# Shaping a nanobody against a DUF4232 protein

## The starting interface

The starting design is a 117-residue nanobody, modelled with its three CDR loops across several strands of a DUF4232 domain-containing protein from Microbacteriaceae.

Target: MAAVTGSRAARLDAAAENARANGHTLGSVPDPDVPVTPPPTIAPAAAEPAADWCTPDQAALLLGDSDAAMGHRTLSIQAMNFTDSPCTLSGYPDLAFADESGSALDVTLVPGGTFMTTDEGPVPIVVPAGGYAIARLGWGAMATADVPTTYTLYAALYPGLVRGSWPSTLDIVAGGEVSVTAWSLTDASPDPQP

Starting binder: QVQLQESGGGLVQAGGSLRLSCAASGSILDFQLMGWYRQAPGKQRELVAVIYFGRTFYADSVKGRFTISRDNAKNTVYLQMDSLRPEDTAVYYCNAIPYMKVSEQYWGQGTQVTVSS

Computed backbone of the complex, before any changes:
Amino acid sequence: MAAVTGSRAARLDAAAENARANGHTLGSVPDPDVPVTPPPTIAPAAAEPAADWCTPDQAALLLGDSDAAMGHRTLSIQAMNFTDSPCTLSGYPDLAFADESGSALDVTLVPGGTFMTTDEGPVPIVVPAGGYAIARLGWGAMATADVPTTYTLYAALYPGLVRGSWPSTLDIVAGGEVSVTAWSLTDASPDPQP
Amino acid sequence: QVQLQESGGGLVQAGGSLRLSCAASGSILDFQLMGWYRQAPGKQRELVAVIYFGRTFYADSVKGRFTISRDNAKNTVYLQMDSLRPEDTAVYYCNAIPYMKVSEQYWGQGTQVTVSS
């Protein structure tokens, strides 16, 4: 699908270029009578973040490992604290999905684990300096033939922050259900290899 | 296979400058993060700088002296090191993390930087 949009953000340009590099082609010229409604840049937050919560200046959100088994998919997401001060995360990552045109997909996010993921629940965790927290998405394979599918994942550490965007070709479609686990600590910091 | 190749290391006097480069080649050339770590003898490897969606993070010990930048078209990351001090002496390693595969991080072989007083 050809993206006839005014996107100038380097991340959106990188998403389009990555789709082409992975063997995807931009599709037909968008129908001018079909509006493009992207996901909101910032999801509403229920409350102000506490002063010790991780900020985008402290922690980078990275797409982690994907896995697939027996018709089930997982994707991990990491919040890596690159500073010399600890910070707190609580709850779930803020997520949204968009198709190749940039239009938001109405996907139901369900807190909890699956048979391939474990949700330890939304309790405050302290991400140590140089360490990271992890959350995991899990979903059953969705039929993607002839329907808009996910080409971009939008994410933030928690609602109320500006979402980043990642090129992500996922078999997630409107009406689908995706489980998400709360942020939890790993027992290892990012460990540079010799 | 993906390979990262550092260059630009060497011997320099304190107060001098060096520019490190790390070029990525191979079958995966789309990275969500690139960066530099360093390891001095007898010490643990430590973060120097990372670049992530145009944002940069620096270790406190190098802020104001080192600058990381990235050329996405060449899949190359640079570390400009100014006002070098003897304590900057280390092997510097390039790091890259692909989209959708954090556990498959790539590391260069390292380039030696030696700062003499």

Numbering runs sequentially along each chain rather than following an antibody scheme. The binder's CDR1 and CDR2 gather around target Leu62 and Phe82, while CDR3 stretches from target Trp166 to Asp65. The framework also reaches the target's C-terminal tail.

All structures here are predicted, and every binding outcome is computed from them rather than measured. Each step edits the binder and compares it with the parent sequence, the best design up to that point.

## The CDR loops along the target's strands

Step 1. Asp30 in CDR1 grazes target Ala21, and Ser103 in CDR3 hydrogen-bonds to target Asp65. What consequence do Asp30 to Ser and Ser103 to Asp have for predicted binding?

Result: It becomes weaker, and the parent stays. The variant has no reliable pose, so contacts cannot show which edit is responsible.

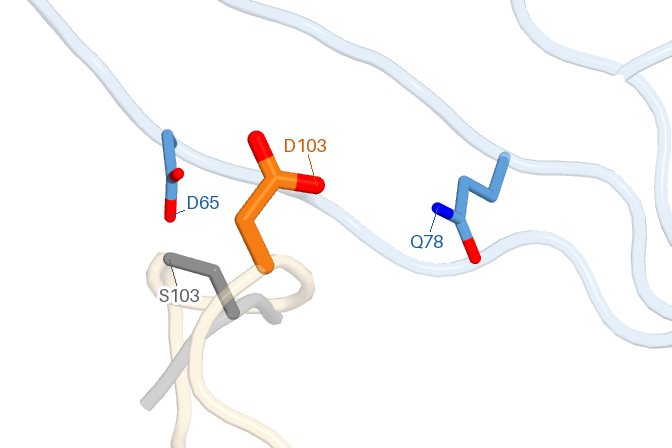
Ser103 to Asp near target Asp65 and Gln78, with the old side chain gray, the new one orange and target residues blue. Throughout, dashed lines are the polar contacts of just the one model drawn; some don't hold up in repeat predictions, and the text doesn't count them.

Step 2. In CDR2, Tyr52 lies against target Ala60, Leu61 and Leu62 and hydrogen-bonds to the Leu61 backbone, while Phe53 rests on target Trp166. Would Tyr52 to Arg with Phe53 to Leu make the modelled binder worse or better?

Result: Much worse, with no dependable placement. Two rings go at once, and arginine's charge may suit this largely nonpolar patch poorly.

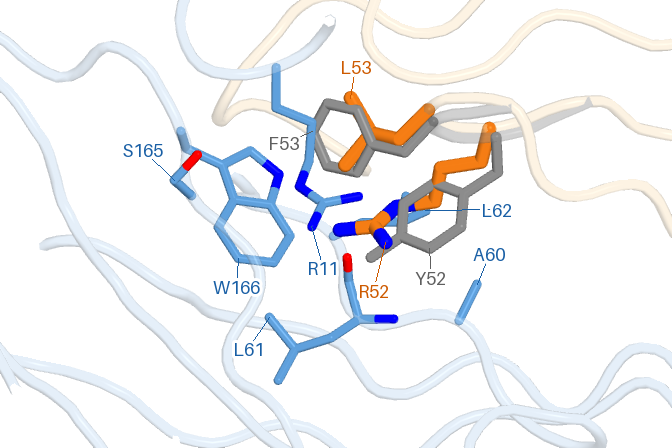
Tyr52 to Arg and Phe53 to Leu, overlaid on the parent pose near target Ala60, Leu61, Leu62 and Trp166.

Step 3. Leu33 in CDR1 touches target Leu62 and Phe82, and Tyr99 in CDR3 touches target Trp166 and Pro167. Will Leu33 to Ile and Tyr99 to Phe let the binder engage more strongly?

Result: No, far less strongly in the prediction, and the pose is uncertain. Both edits look conservative, but shifted branching or a missing hydroxyl could matter.

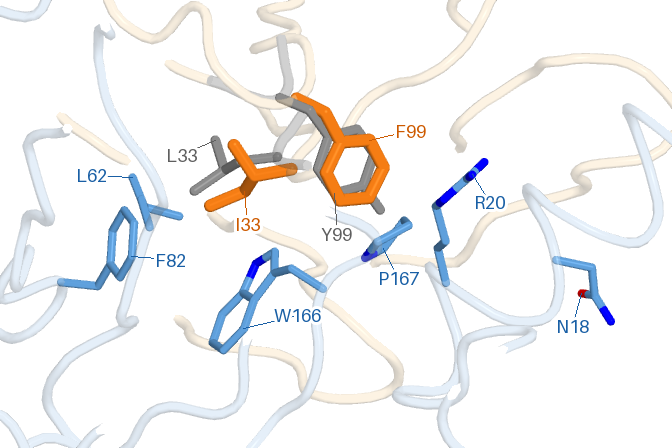
Leu33 to Ile and Tyr99 to Phe beside target Leu62, Phe82, Trp166 and Pro167.

Step 4. Lys101 in CDR3 only brushes target Leu63, Gly64 and Asp65. What does Lys101 to Phe do to computed binding?

Result: It weakens, and no convincing pose emerges. A flexible, positive side chain may suit the surroundings of target Asp65 better than a ring does.

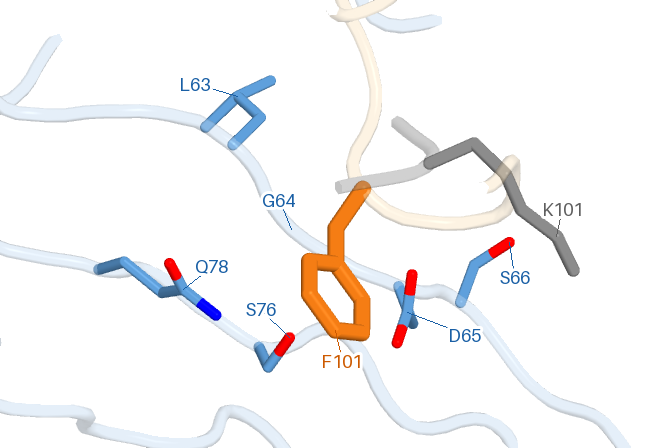
Lys101 to Phe, overlaid on the parent pose near target Leu63, Gly64 and Asp65.

Step 5. Besides Leu33 on target Leu62 and Phe82, consider Val102 in CDR3, which meets target Gly64 and Gln78 and makes a backbone hydrogen bond to Asp65. Would Leu33 to Gly with Val102 to Pro be better or worse?

Result: Predicted to be far worse, without a trustworthy pose. Glycine removes a packing side chain and proline removes a backbone hydrogen-bond donor, so either could be costly.

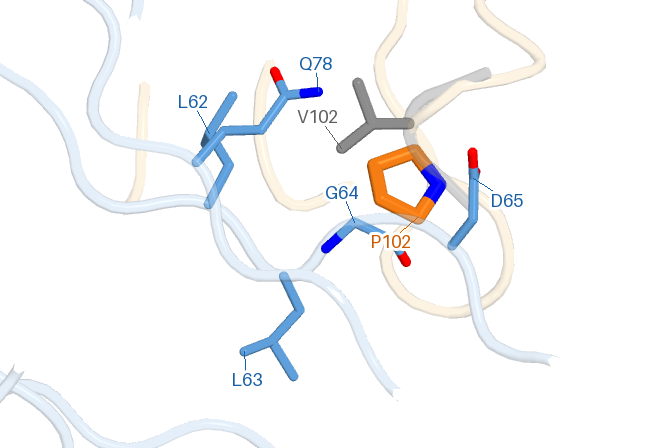
Val102 to Pro, overlaid on the parent pose near target Gly64, Asp65 and Gln78.

## Around target Phe82 and Trp166

Step 6. Val50 in CDR2 sits against target Phe82, and Ser103 bonds to target Asp65. Will Val50 to Tyr and Ser103 to Lys strengthen the modelled interaction?

Result: No, it is far weaker, and the binder cannot be placed with confidence. Tyrosine may crowd target Phe82, though the lysine's effect is not separated out.

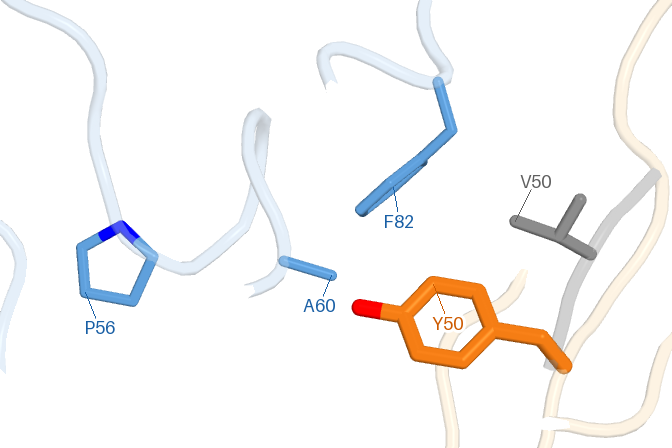
Val50 to Tyr near target Pro56, Ala60 and Phe82.

Step 7. Leu33 contacts target Leu62 and Phe82, and Phe53 contacts target Trp166. What consequence do Leu33 to Phe and Phe53 to Asn have?

Result: Predicted binding becomes much stronger, and this variant becomes the parent sequence. Phe33 keeps leucine's partners and adds target Ala60 and Met80, while Asn53 still touches target Trp166. Elsewhere, Tyr52 reaches target Phe82, Ile97 reaches target Leu62, and Met100 gains a backbone hydrogen bond with target Leu63. Binder Asp60 also loses its like-charge approach to target Asp84. Fuller coverage of the hydrophobic patch is a plausible reason, but the credit belongs to the pair.

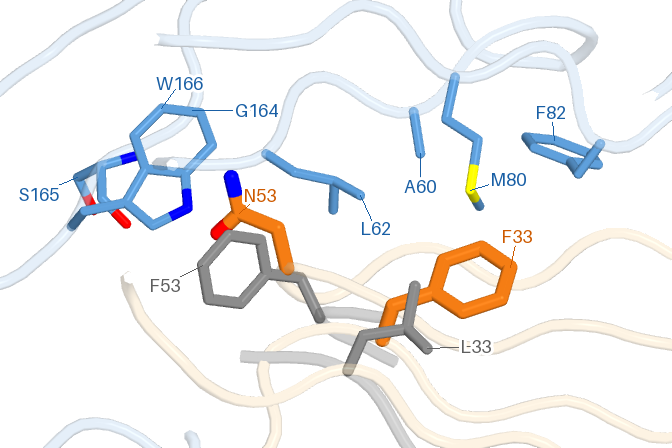
Leu33 to Phe and Phe53 to Asn with target Ala60, Leu62, Met80, Phe82 and Trp166.

Step 8. Phe57 in CDR2 leans on target Asp57 and Phe82, and Tyr99 on target Trp166 and Pro167. Would Phe57 to Tyr with Tyr99 to Trp help or hurt?

Result: The prediction is worse, so neither is kept. Both rings retain their partners, and Tyr57 adds target Thr83. These contacts do not explain the decline.

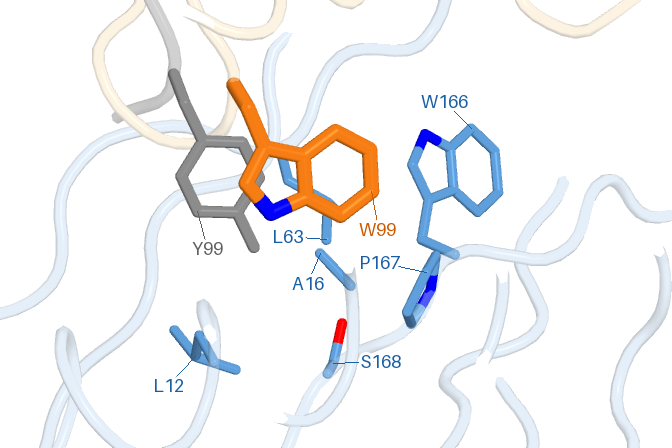
Tyr99 to Trp beside target Trp166 and Pro167.

Step 9. Tyr52 now hydrogen-bonds to the backbone of target Pro56 and touches Ala60 and Phe82, while Tyr99 covers target Trp166 and Pro167. Will Tyr52 to His and Tyr99 to Arg tighten predicted binding?

Result: No, it is much weaker, with no credible pose. Histidine may fall short of tyrosine's reach, and arginine gives up a ring against a nonpolar surface.

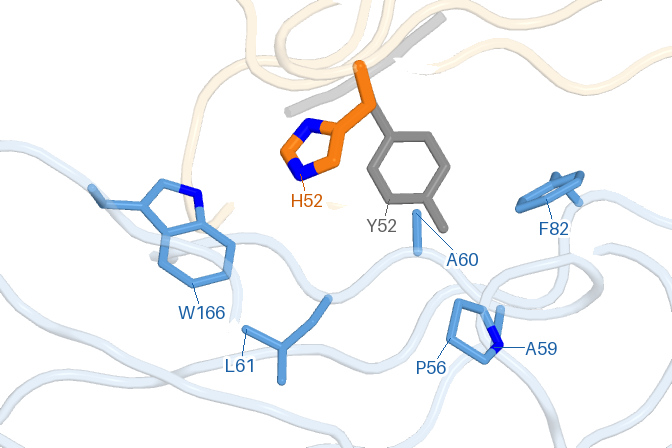
Tyr52 to His, overlaid on the parent pose near target Pro56, Ala60 and Phe82.

Step 10. Arg55 in CDR2 lies along target Pro56 and hydrogen-bonds to the Val162 backbone. Ile97 in CDR3 touches target Leu62 and Met80. What follows from Arg55 to Lys and Ile97 to Ala?

Result: Computed binding becomes far weaker, and the pose is unresolved. Lysine preserves the charge, whereas alanine could leave a gap over the hydrophobic patch. Neither edit is isolated.

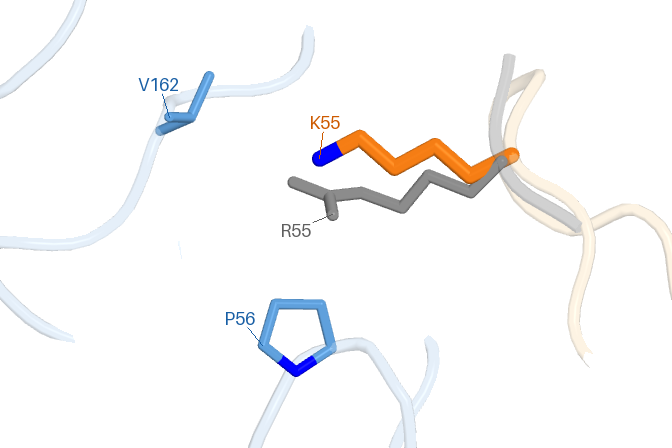
Arg55 to Lys, overlaid on the parent pose near target Pro56 and Val162.

Step 11. Asn53 touches target Trp166, and Met100 in CDR3 meets target Leu63 through both side chain and backbone. Would Asn53 to Phe with Met100 to Gly be worse or better?

Result: Worse in the model. Phe53 merely skims target Ser165, and Gly100 keeps only the backbone bond. Tyr99 loses target Pro167, and Ser103 loses its bond to target Asp65. CDR3 may have loosened, although either edit could contribute.

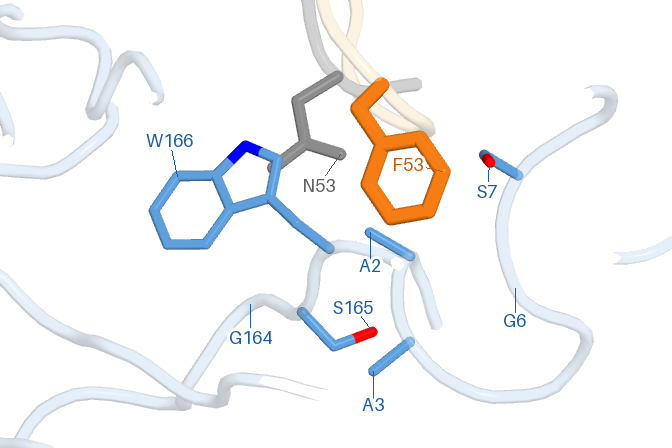
Asn53 to Phe near target Gly164, Ser165 and Trp166.

## CDR2 and the target's Pro56 loop

Step 12. Arg55 spans target Pro56 and the Val162 backbone. Will Arg55 to Thr alone let the binder engage more strongly?

Result: No, predicted binding is far weaker. Thr55 makes no lasting contact with the target, suggesting that this position needs length, positive charge or both.

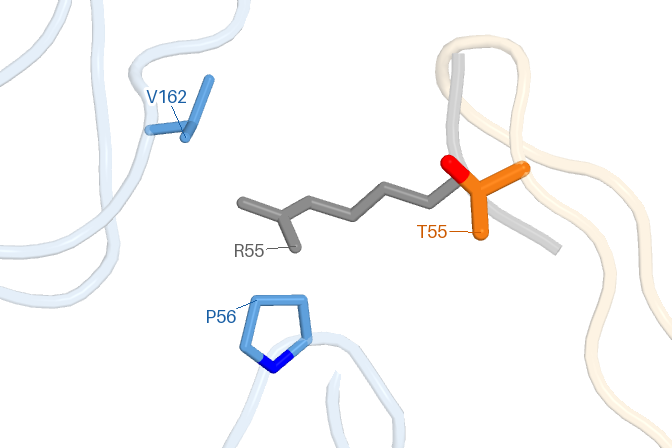
Arg55 to Thr near target Pro56 and Val162.

Step 13. Tyr52 bonds to the target's Pro56 backbone and rests on Ala60 and Phe82. What consequence does Tyr52 to Leu have?

Result: Modelled binding becomes weaker. Leu52 touches target Ala60, Leu62 and Phe82 but cannot make the hydrogen bond. The pose shifts: Phe33 loses target Ala60, Ile97 loses target Leu62 and Met80, and binder Asp60 again nears target Asp84. Arg55 picks up the bond to target Pro56, apparently without compensating. Tyrosine probably helps position the whole interface.

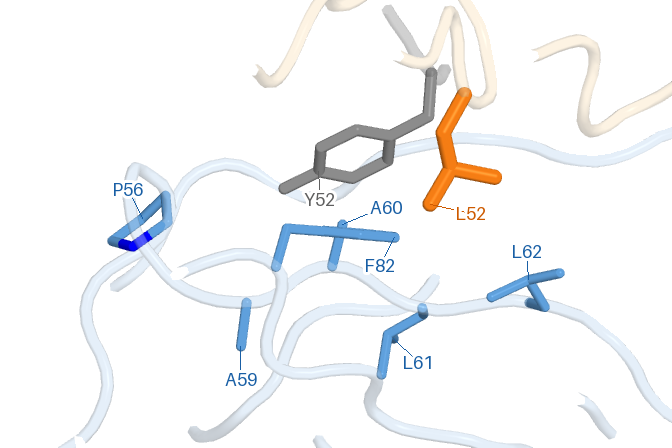
Tyr52 to Leu among target Pro56, Ala60, Leu62 and Phe82.

Step 14. Asn53 meets target Trp166, and Phe57 meets target Asp57 and Phe82. Would Asn53 to Val with Phe57 to Tyr improve or worsen the prediction?

Result: It is much worse. The old contacts persist and Val53 adds target Gly164, so they offer no explanation. Tyr57 also appears in step 8, making it a suspect, but it is never tested alone.

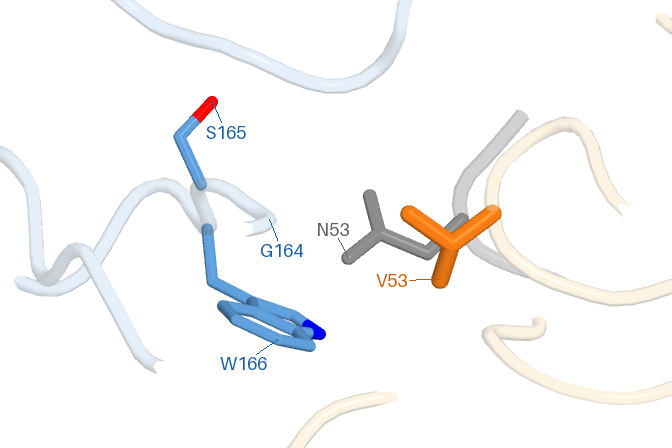
Asn53 to Val beside target Gly164, Ser165 and Trp166.

Step 15. Phe57 still lies against target Asp57 and Phe82. Will Phe57 to Pro strengthen the interaction?

Result: Yes, predicted binding is stronger, and Pro57 joins the parent sequence. It touches the same two residues, so an aromatic ring seems unnecessary here. Proline may fit more compactly or stiffen the backbone, though the contacts cannot settle this.

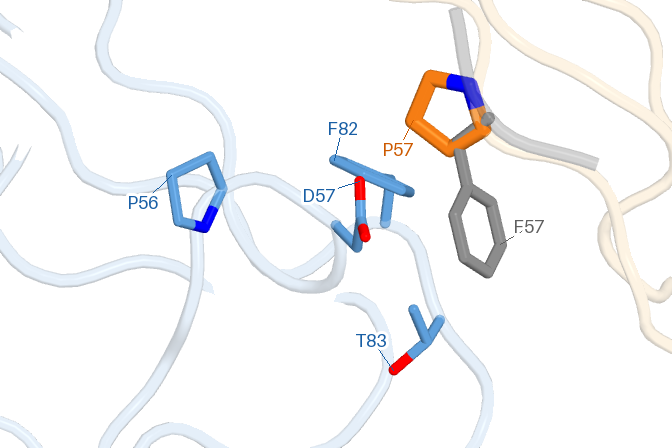
Phe57 to Pro beside target Asp57 and Phe82.

## Where CDR2 and CDR3 flank the patch

Step 16. Tyr52 now bonds to the backbones of target Pro56 and Ala59 while touching Ala60 and Phe82. Val102 contacts target Leu62, Gly64 and Gln78. What do Tyr52 to Arg and Val102 to Glu do to computed binding?

Result: It becomes far weaker, with no reliable pose. Both edits put charges where uncharged side chains packed, and either may be poorly accommodated.

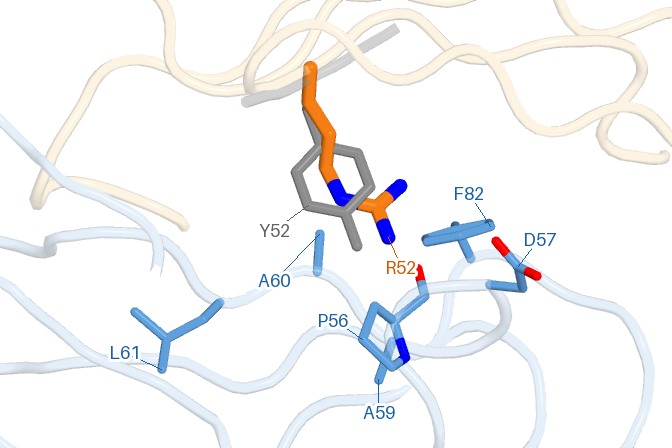
Tyr52 to Arg, overlaid on the parent pose near target Pro56, Ala59, Ala60 and Phe82.

Step 17. Arg55 rests on target Pro56, while Pro98 in CDR3 has no consistent target partner. Would Arg55 to Lys with Pro98 to Lys be worse or better?

Result: Neither; the prediction is about the same, and the parent stays. In a shifted pose, Lys55 forms a salt bridge with target Asp57, and Lys98 finds no steady partner. Framework Arg45 pairs with target Asp191, but Gln32 loses target Leu62 and Leu63, and Phe33 loses target Ala60. Gains and losses may cancel. Lysine's tolerance here points toward Ile97 to Ala as the problem in step 10, although the parents differ.

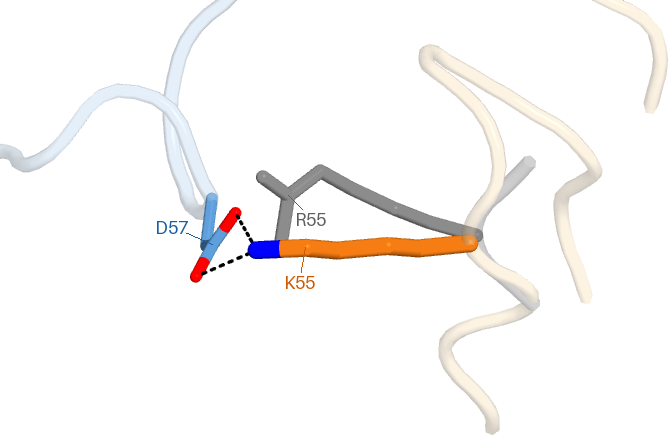
Arg55 to Lys near target Asp57, with the old binder overlaid on the new pose.

Step 18. Val102 touches target Leu62, Gly64 and Gln78, and Ser103 hydrogen-bonds to target Asp65. Will Val102 to Ala and Ser103 to Glu let the binder engage more strongly?

Result: Yes, in the prediction, and both edits are kept. Ala102 retains target Leu62 and Gln78 and makes a backbone hydrogen bond with target Leu63, while Met100 loses its own bond there and its contact with target Leu75. Framework Tyr37 and Leu47 gain hydrogen bonds to target Phe82 and Asp84, respectively, and Arg45 forms a salt bridge with target Asp191. Glu103 sits near the like-charged target Asp65, normally a penalty. The smaller alanine may allow closer seating that outweighs it, but neither edit is tested alone.

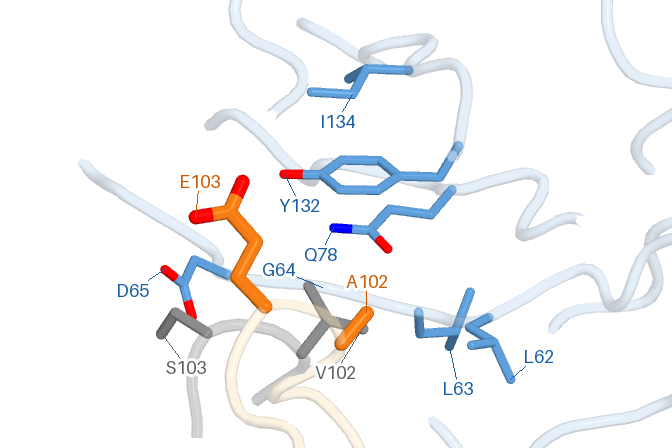
Val102 to Ala and Ser103 to Glu along target Leu62, Leu63, Asp65 and Gln78.

## The whole interface

The best design overall comes from step 18 and carries Phe33, Asn53, Pro57, Ala102 and Glu103. Its modelled interface is confident, and its predicted binding is far better than that of the start.

Final binder: QVQLQESGGGLVQAGGSLRLSCAASGSILDFQFMGWYRQAPGKQRELVAVIYNGRTPYADSVKGRFTISRDNAKNTVYLQMDSLRPEDTAVYYCNAIPYMKAEEQYWGQGTQVTVSS

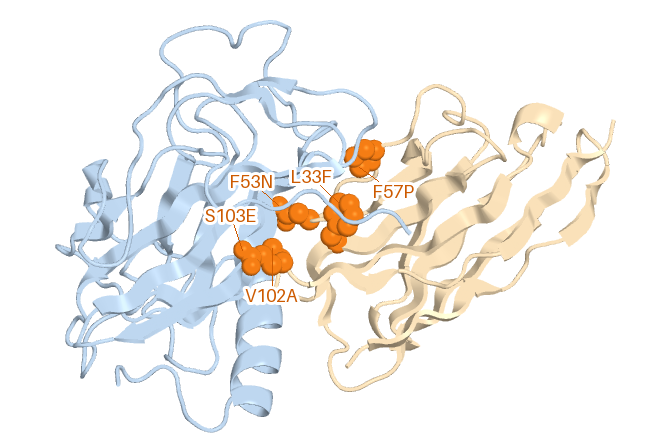
The final complex, with the target pale blue, the binder pale orange and the side chains that differ from the start as orange spheres.

The predictions favor thorough nonpolar coverage of target Ala60, Leu62, Met80 and Phe82. Binder Phe33 spans this patch, supported by Val50 and Ile97. Position 52 favors tyrosine, which combines packing with hydrogen bonds to the target backbone. Position 55 favors a long, positive side chain, and position 57 favors proline over phenylalanine.

In CDR3, the favored arrangement puts Tyr99 on target Trp166 and Pro167, Met100 on target Leu63, and the backbones of Lys101 and a small Ala102 against the Leu63 backbone. Asn53 and Glu103 belong to improved pairs, but their individual value is unknown.

The clearest edits to avoid, each predicted to weaken binding alone, are Tyr52 to Leu, Arg55 to Thr and Lys101 to Phe. Paired edits also caution against shrinking positions 33, 97 or 100, enlarging 50, replacing Tyr99, or putting charge at 52 or 102.